Scientist: A tyrosine flanked by two arginines on one helix marks this site on our target, quinone reductase from Escherichia coli O157:H7.

The target sequence: MSEKLQVVTLLGSLRKGSFNGMVARTLPKIAPASMEVNALPSIADIPLYDADVQQEEGFPATVEALAEQIRQADGVVIVTPEYNYSVPGGLKNAIDWLSRLPDQPLAGKPVLIQTSSMGVIGGARCQYHLRQILVFLDAMVMNKPEFMGGVIQNKVDPQTGEVIDQGTLDHLTGQLTAFGEFIQRVKI

The starting minibinder: MERTPELQANINRYIELAREFLRLAGGEGSMGEHLAALAKVMAQEALMKRKFGLNEAEFNELFVPYEF

Co-folded model of the target and the binder:
């Protein structure tokens, strides 16, 4: 049988206990049998992008480690909150650094976006900003189905830190299955 | 905040618009239809925040009792 697809999650929130962290941690448990899902390292310690730093000192080791894991993966799931109607600053900063690498790892990379929030539309505004950013990076973002986890606090168990709402689990499972098919289609 | 009939009518309209957007985003429409539906949701949200003097947290709290 062919090898499992290697999928990595890029979490856009920094805080412990984030709802999007709970969504990201649920994905390995519901992924299709043909897919393995593993978390990328936290973006919390990536310094602010500065072109003078890049020119004089090169890339931070944390950025290089992140990039290598993305290069090795078959696909990336970006799991992120919406902050101020848009992409969180830390996530955007990580993307800024990655975009400057030679053979930058998101070019041609299959990408899936997931957002959740306490609002009804579950971070939808962030997703469309992020899609525009990823056009510049030449990423292959899967268009449909989209996942917006609205009123997410009603859909998780705070004790386990997991998604428990069956409707939400069904949507995530369907989306990951579609993503696996998308990855296989674009590999050629 | 007190749930007057006027406020409740606006809550119901927002729910209707939001459910339509979420249905389309879940794979039933084109990306253009997703964005058009989102624009309607955002317009209703802006109207409610202005009309009822709601901040973001107060607005979101209105919908905690409902399923999406």
């Amino acid at each position: 049988m062919s090898e499992k697809l290697q999928v990595v999650t890029l979490l856009g929130s920094l805080r412990k206990g984030s709802f999007n962290g709970m969504v990201a941690r649920t994905l390995p448990k519901i992924a299709p049998a043909s897919m393995e899902v593993n978390a990328l390292p936290s973006i919390a310690d990536i310094p602010l992008y500065d072109a003078d730093v890049q020119q004089e000192e090169g890339f931070p080791a944390t950025v290089e480690a992140l990039a290598e894991q993305i290069r090795q993966a078959d696909g990336v799931v970006i799991v992120t909150p919406e902050y101020n109607y848009s992409v969180p600053g830390g996530l955007k900063n990580a993307i800024d650094w990655l975009s400057r690498l030679p053979d930058q790892p998101l070019a041609g990379k299959p990408v899936l976006i997931q957002t959740s929030s306490m609002g009804v539309i579950g971070g939808a505004r962030c997703q469309y900003h992020l899609r525009q950013i990823l056009v510049f990076l030449d990423a292959m973002v899967m268009n449909k189905p989209e996942f917006m986890g609205g009123v997410i606090q009603n859909k998780v168990d705070p004790q386990t830190g997991e998604v428990i709402d069956q409707g939400t689990l069904d949507h995530l499972t369907g989306q990951l299955t579609a993503f696996g098919e998308f990855i296989q289609r674009v590999k050629i | 905040m007190e749930r007057t009939p006027e406020l409740q009518a606006n809550i119901n309209r927002y729910i209707e618009l939001a459910r339509e957007f979420l249905r389309l985003a879940g794979g039933e429409g084109s990306m253009g239809e997703h964005l058009a539906a989102l624009a309607k949701v955002m317009a209703q949200e802006a109207l409610m925040k202005r009309k009822f003097g709601l901040n973001e947290a107060e607005f979101n709290e209105l919908f905690v009792p409902y399923e999406f």

Colleague: Every structure and binding effect we discuss is computed, not measured. Each mutant is compared with the reference, the best design so far. The binder ends at residue 68, so higher numbers belong to the target.

Scientist: The binder's terminal F68 rests against target V120 and V151, with a backbone hydrogen bond to K155. Is binding impaired by F68D?

Colleague: Yes, it's predicted to be impaired, so F68 stays. The aspartate can't be placed reliably, but a small charged group probably makes a poor partner for two valines.

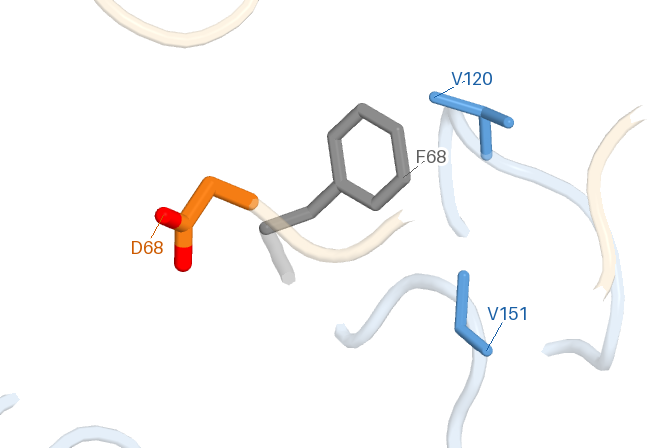
F68D beside target V120 and V151, with the old side chain gray, the new one orange and target residues blue. In every panel, a dashed line is a polar contact in that particular model; only those that persist from model to model count as bonds in the text.

Scientist: H34, on the binder's second helix, touches target K144 and hydrogen-bonds to E146. Is H34D expected to increase affinity?

Colleague: Yes, an increase is expected, and this becomes the reference. D34 forms a salt bridge with K144, which also gains a backbone hydrogen bond from binder L24 and contact with M31. These gains apparently outweigh having the negative E146 nearby.

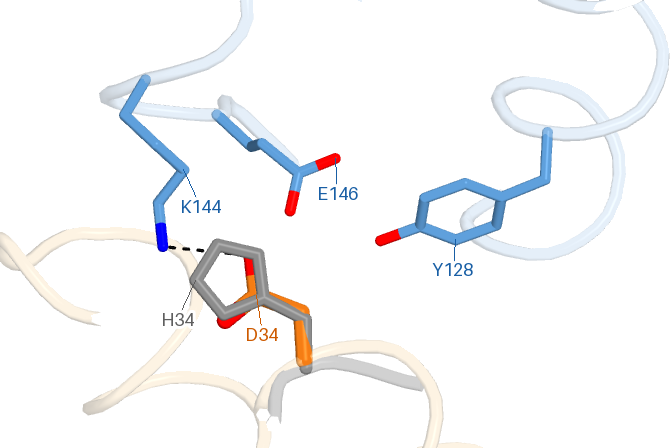
H34D with target Y128, K144 and E146.

Scientist: Binder A25, in the first helix, pairs backbones with target E146 and touches both it and M148. Loop residue G29 makes a backbone hydrogen bond to K144. Good or bad for binding: A25W+G29E?

Colleague: Very bad, by prediction, so neither is kept. W25 reaches target Q127, Y128 and R131 as well as E146 and M148, while E29 has no lasting contact. Binder F21 loses M148, and L24 loses its bond to K144. Tryptophan may crowd the interface, or the loop may need glycine's flexibility; this pair can't tell us which.

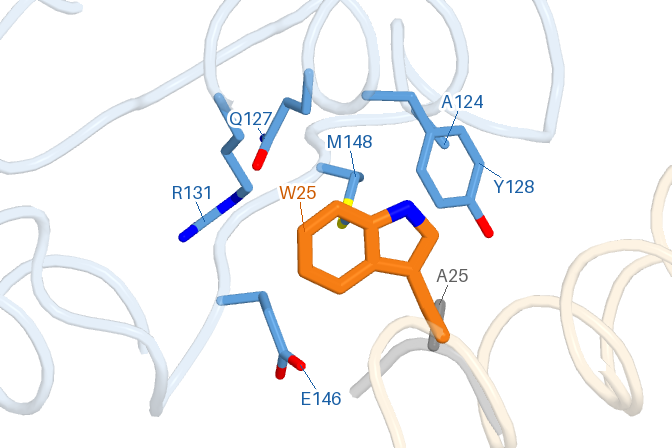
A25W, with the old binder overlaid on the new pose, among target A124, Q127, Y128, R131, E146 and M148.

Scientist: M31, in the binder's second helix, contacts target Y128, R131, N143, K144 and E146, while F68 covers the two valines. Is binding impaired by M31F+F68G?

Colleague: Yes, predicted binding is severely impaired, and the reference stands. F31 keeps those partners except E146, but G68 makes no stable contact. Uncovering the valines is a plausible cause, though the swaps aren't separated.

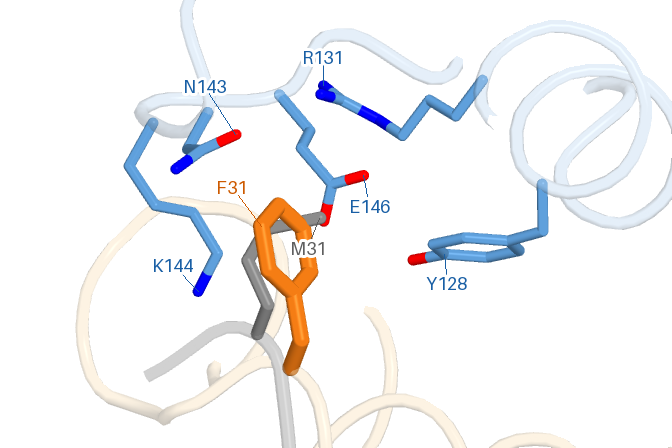
M31F with target Y128, R131, N143, K144 and E146.

Scientist: Binder D34 pairs with target K144 and sits near E146. Is D34R expected to increase affinity?

Colleague: No, little change is expected, so D34 stays. R34 forms a salt bridge with E146 and hydrogen-bonds to the N143 backbone, but lies near the positive K144, which loses its bond from binder L24. It seems to trade one attraction and repulsion for another.

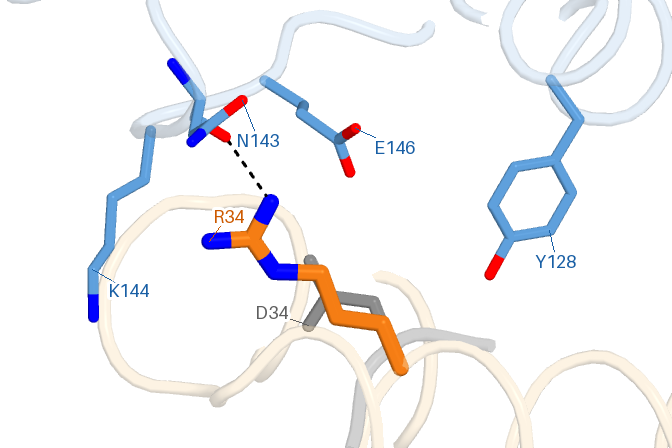
D34R with target Y128, N143, K144 and E146.

Scientist: L7, in the binder's first helix, has no persistent target contact. Good or bad for binding: L7Q?

Colleague: Neither, the prediction says, and L7 remains. Glutamine doesn't engage the target either, which probably explains it.

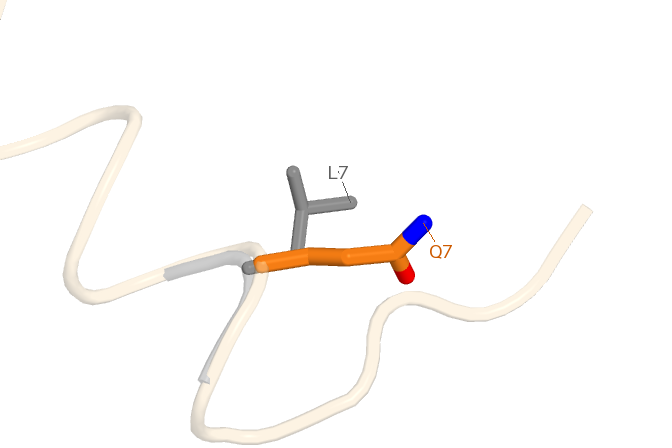
L7Q, with no target residue near enough to show.

Scientist: Back to binder F68, lying against target V120 and V151. Is binding impaired by F68I?

Colleague: Yes, modelled binding weakens, so we keep F68. Isoleucine touches only V120, and binder V64 loses its backbone hydrogen bond to target N154. Being hydrophobic seems insufficient here without the ring's reach.

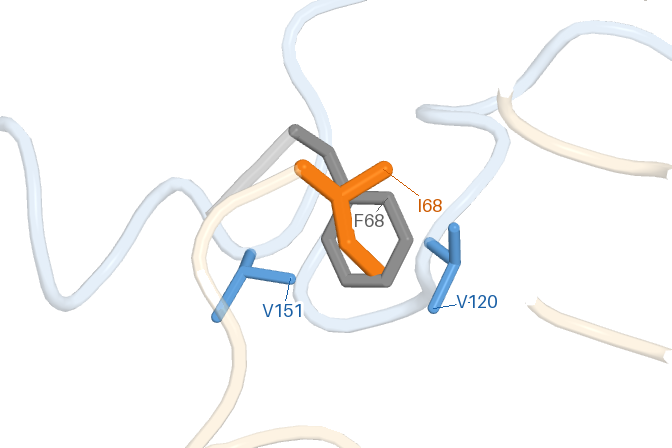
F68I with target V120 and V151.

Scientist: L38, in the binder's second helix, sits against target A124 and Y128. Is L38V expected to increase affinity?

Colleague: No, it's expected to stay about level, and L38 is retained. The shorter valine keeps Y128 but loses A124. New contacts, from binder F21 to Y128 and V41 to I121, may compensate.

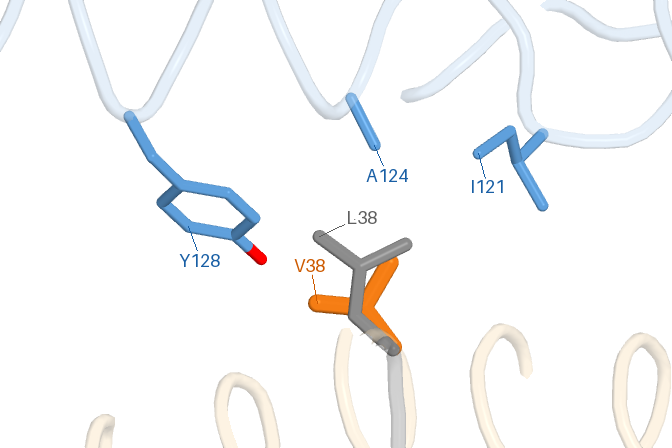
L38V with target I121, A124 and Y128.

Scientist: Binder M31 lies among target Y128, R131, N143, K144 and E146. Good or bad for binding: M31Q?

Colleague: Neither good nor bad, as computed, so M31 stays. Glutamine gives up Y128 but hydrogen-bonds to E146 and the N143 backbone. In these partly polar surroundings, those bonds plausibly replace the lost packing.

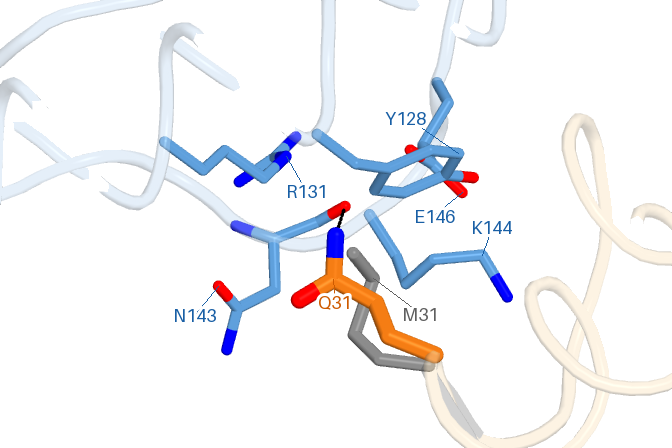
M31Q with target Y128, R131, N143, K144 and E146.

Scientist: N60, on the binder's third helix, touches G119 in a target loop. Is binding impaired by N60L?

Colleague: Yes, a loss is predicted, and the swap is dropped. Leucine only grazes M118 and G119, and binder M31 loses Y128. A polar side chain may suit the exposed backbone around glycine better, though the contacts don't settle that.

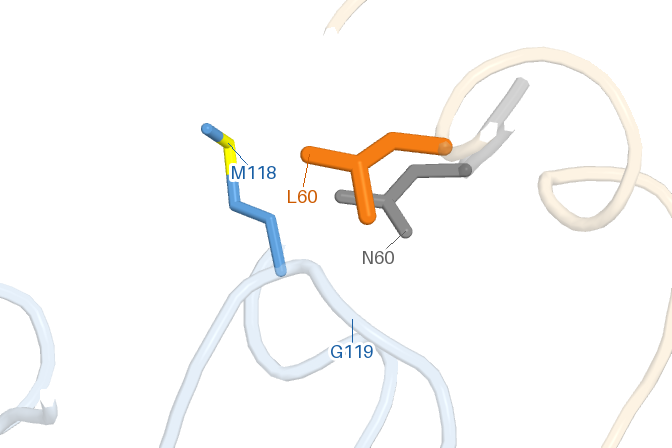
N60L with target M118 and G119.

Scientist: Take both binder positions together: M31 with its partners around target Y128 and K144, and N60 against G119. Is M31D+N60F expected to increase affinity?

Colleague: No, a decrease is expected, so the reference holds. F60 lies against M118 and G119, but D31 has no sustained contact. Losing methionine's packing may hurt, as may losing asparagine; neither swap can be blamed alone.

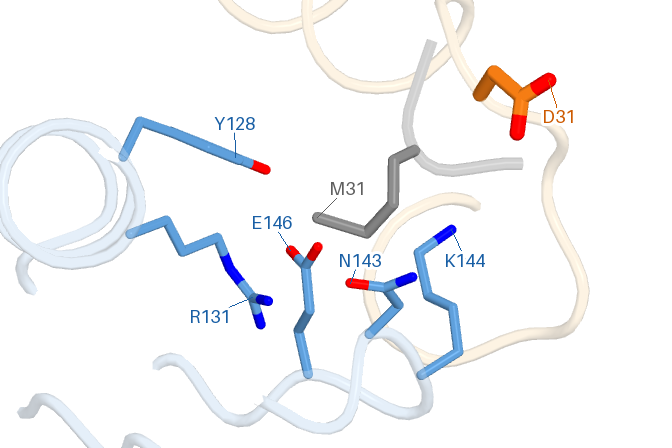
M31D with target Y128, R131, N143, K144 and E146.

Scientist: Binder A25 meets target E146 and M148, and M42, on the second helix, leans on R125. Good or bad for binding: A25S+M42E?

Colleague: Good, though the predicted gain is slight, and both swaps enter the reference. S25 keeps its backbone bond and contact with E146 but loses M148. E42 still leans on R125 and adds a salt bridge to it. That charge pairing may be the benefit, but it isn't isolated.

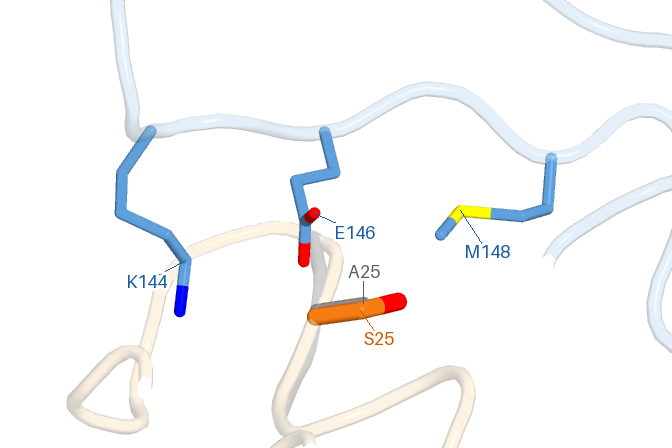
A25S with target K144, E146 and M148.

Scientist: Binder S30, in a loop, just brushes target K144, and E42 now pairs with R125. Is binding impaired by S30Y+E42Q?

Colleague: Yes, it's computed to be impaired, so neither carries forward. Y30 still only brushes K144, while Q42 touches R125 without a salt bridge. The missing charge is the likelier cause, although tyrosine could contribute.

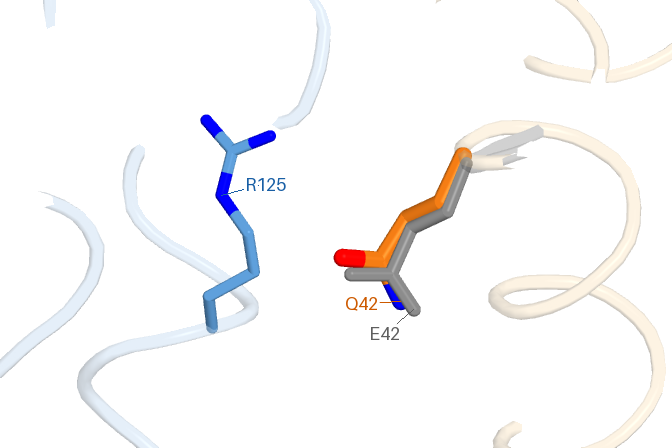
E42Q with target R125.

Scientist: Binder D34 still bridges to target K144, close to E146. With S25 and E42 present, is D34R expected to increase affinity?

Colleague: Yes, this time an increase is expected, making it the reference. R34 again pairs with E146 and bonds to the N143 backbone, now without the close repulsion from K144. That lysine loses its backbone bonds from binder L24 and G29 but gains a salt bridge with E28, while S25 adds a hydrogen bond to E146. Arginine's value apparently depends on its neighbours.

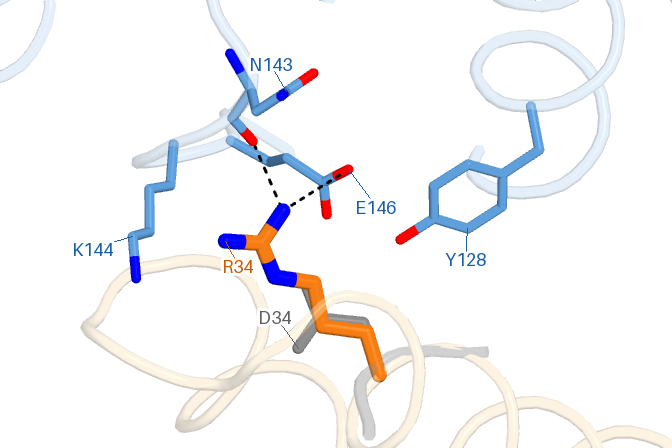
D34R in the binder carrying S25 and E42, with target Y128, N143, K144 and E146.

Scientist: N10, in the binder's first helix, has no regular partner on the target. Good or bad for binding: N10H?

Colleague: Neither, by prediction, so N10 stays. Histidine finds no partner either. The bridge from binder E28 to target K144 disappears, suggesting it isn't essential.

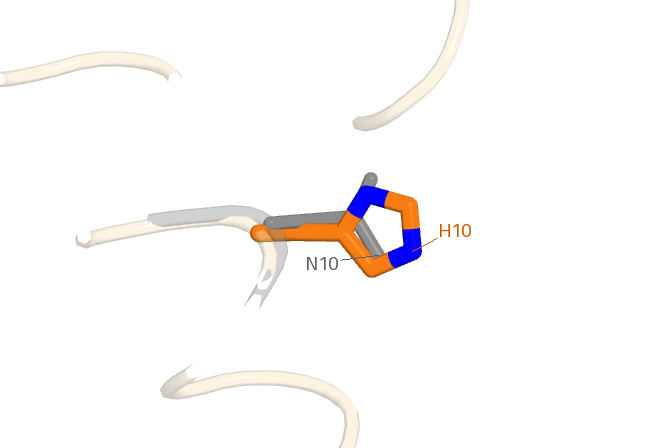
N10H, with no target residue close enough to draw.

Scientist: Which design comes out best overall?

Colleague: The one carrying A25S+H34R+M42E. It's predicted to bind far better than the start, with a confidently modelled interface.

Its sequence: MERTPELQANINRYIELAREFLRLSGGEGSMGERLAALAKVEAQEALMKRKFGLNEAEFNELFVPYEF

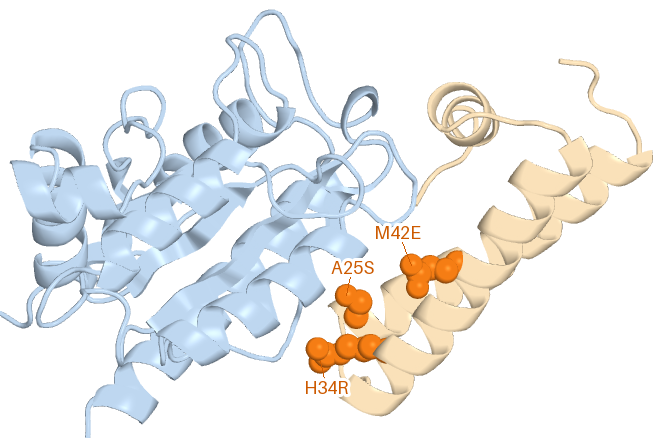
The final complex, with the target pale blue, the binder pale orange and the side chains of A25S+H34R+M42E as orange spheres.

Scientist: So what does this target want from a binder?

Colleague: The predictions favor hydrophobic packing bordered by matched charges. Binder F21, L35 and L38 cover target Y128 and its surroundings, Y14 and F63 meet V120, and the ring of F68 spans V120 and V151. Glutamates at binder positions 42 and 45 pair with target R125. A small residue at 25 allows backbone pairing with target E146, and position 34 favors a charge, with arginine ahead once S25 and E42 are present.

Glutamine at 31 and valine at 38 are each tolerated, as are the swaps at 7 and 10. The predictions argue against shrinking F68 or putting leucine at 60. With less certainty, because those swaps come in pairs, they also discourage bulk at 25, replacing G29, aspartate at 31 and removing the charge at 42.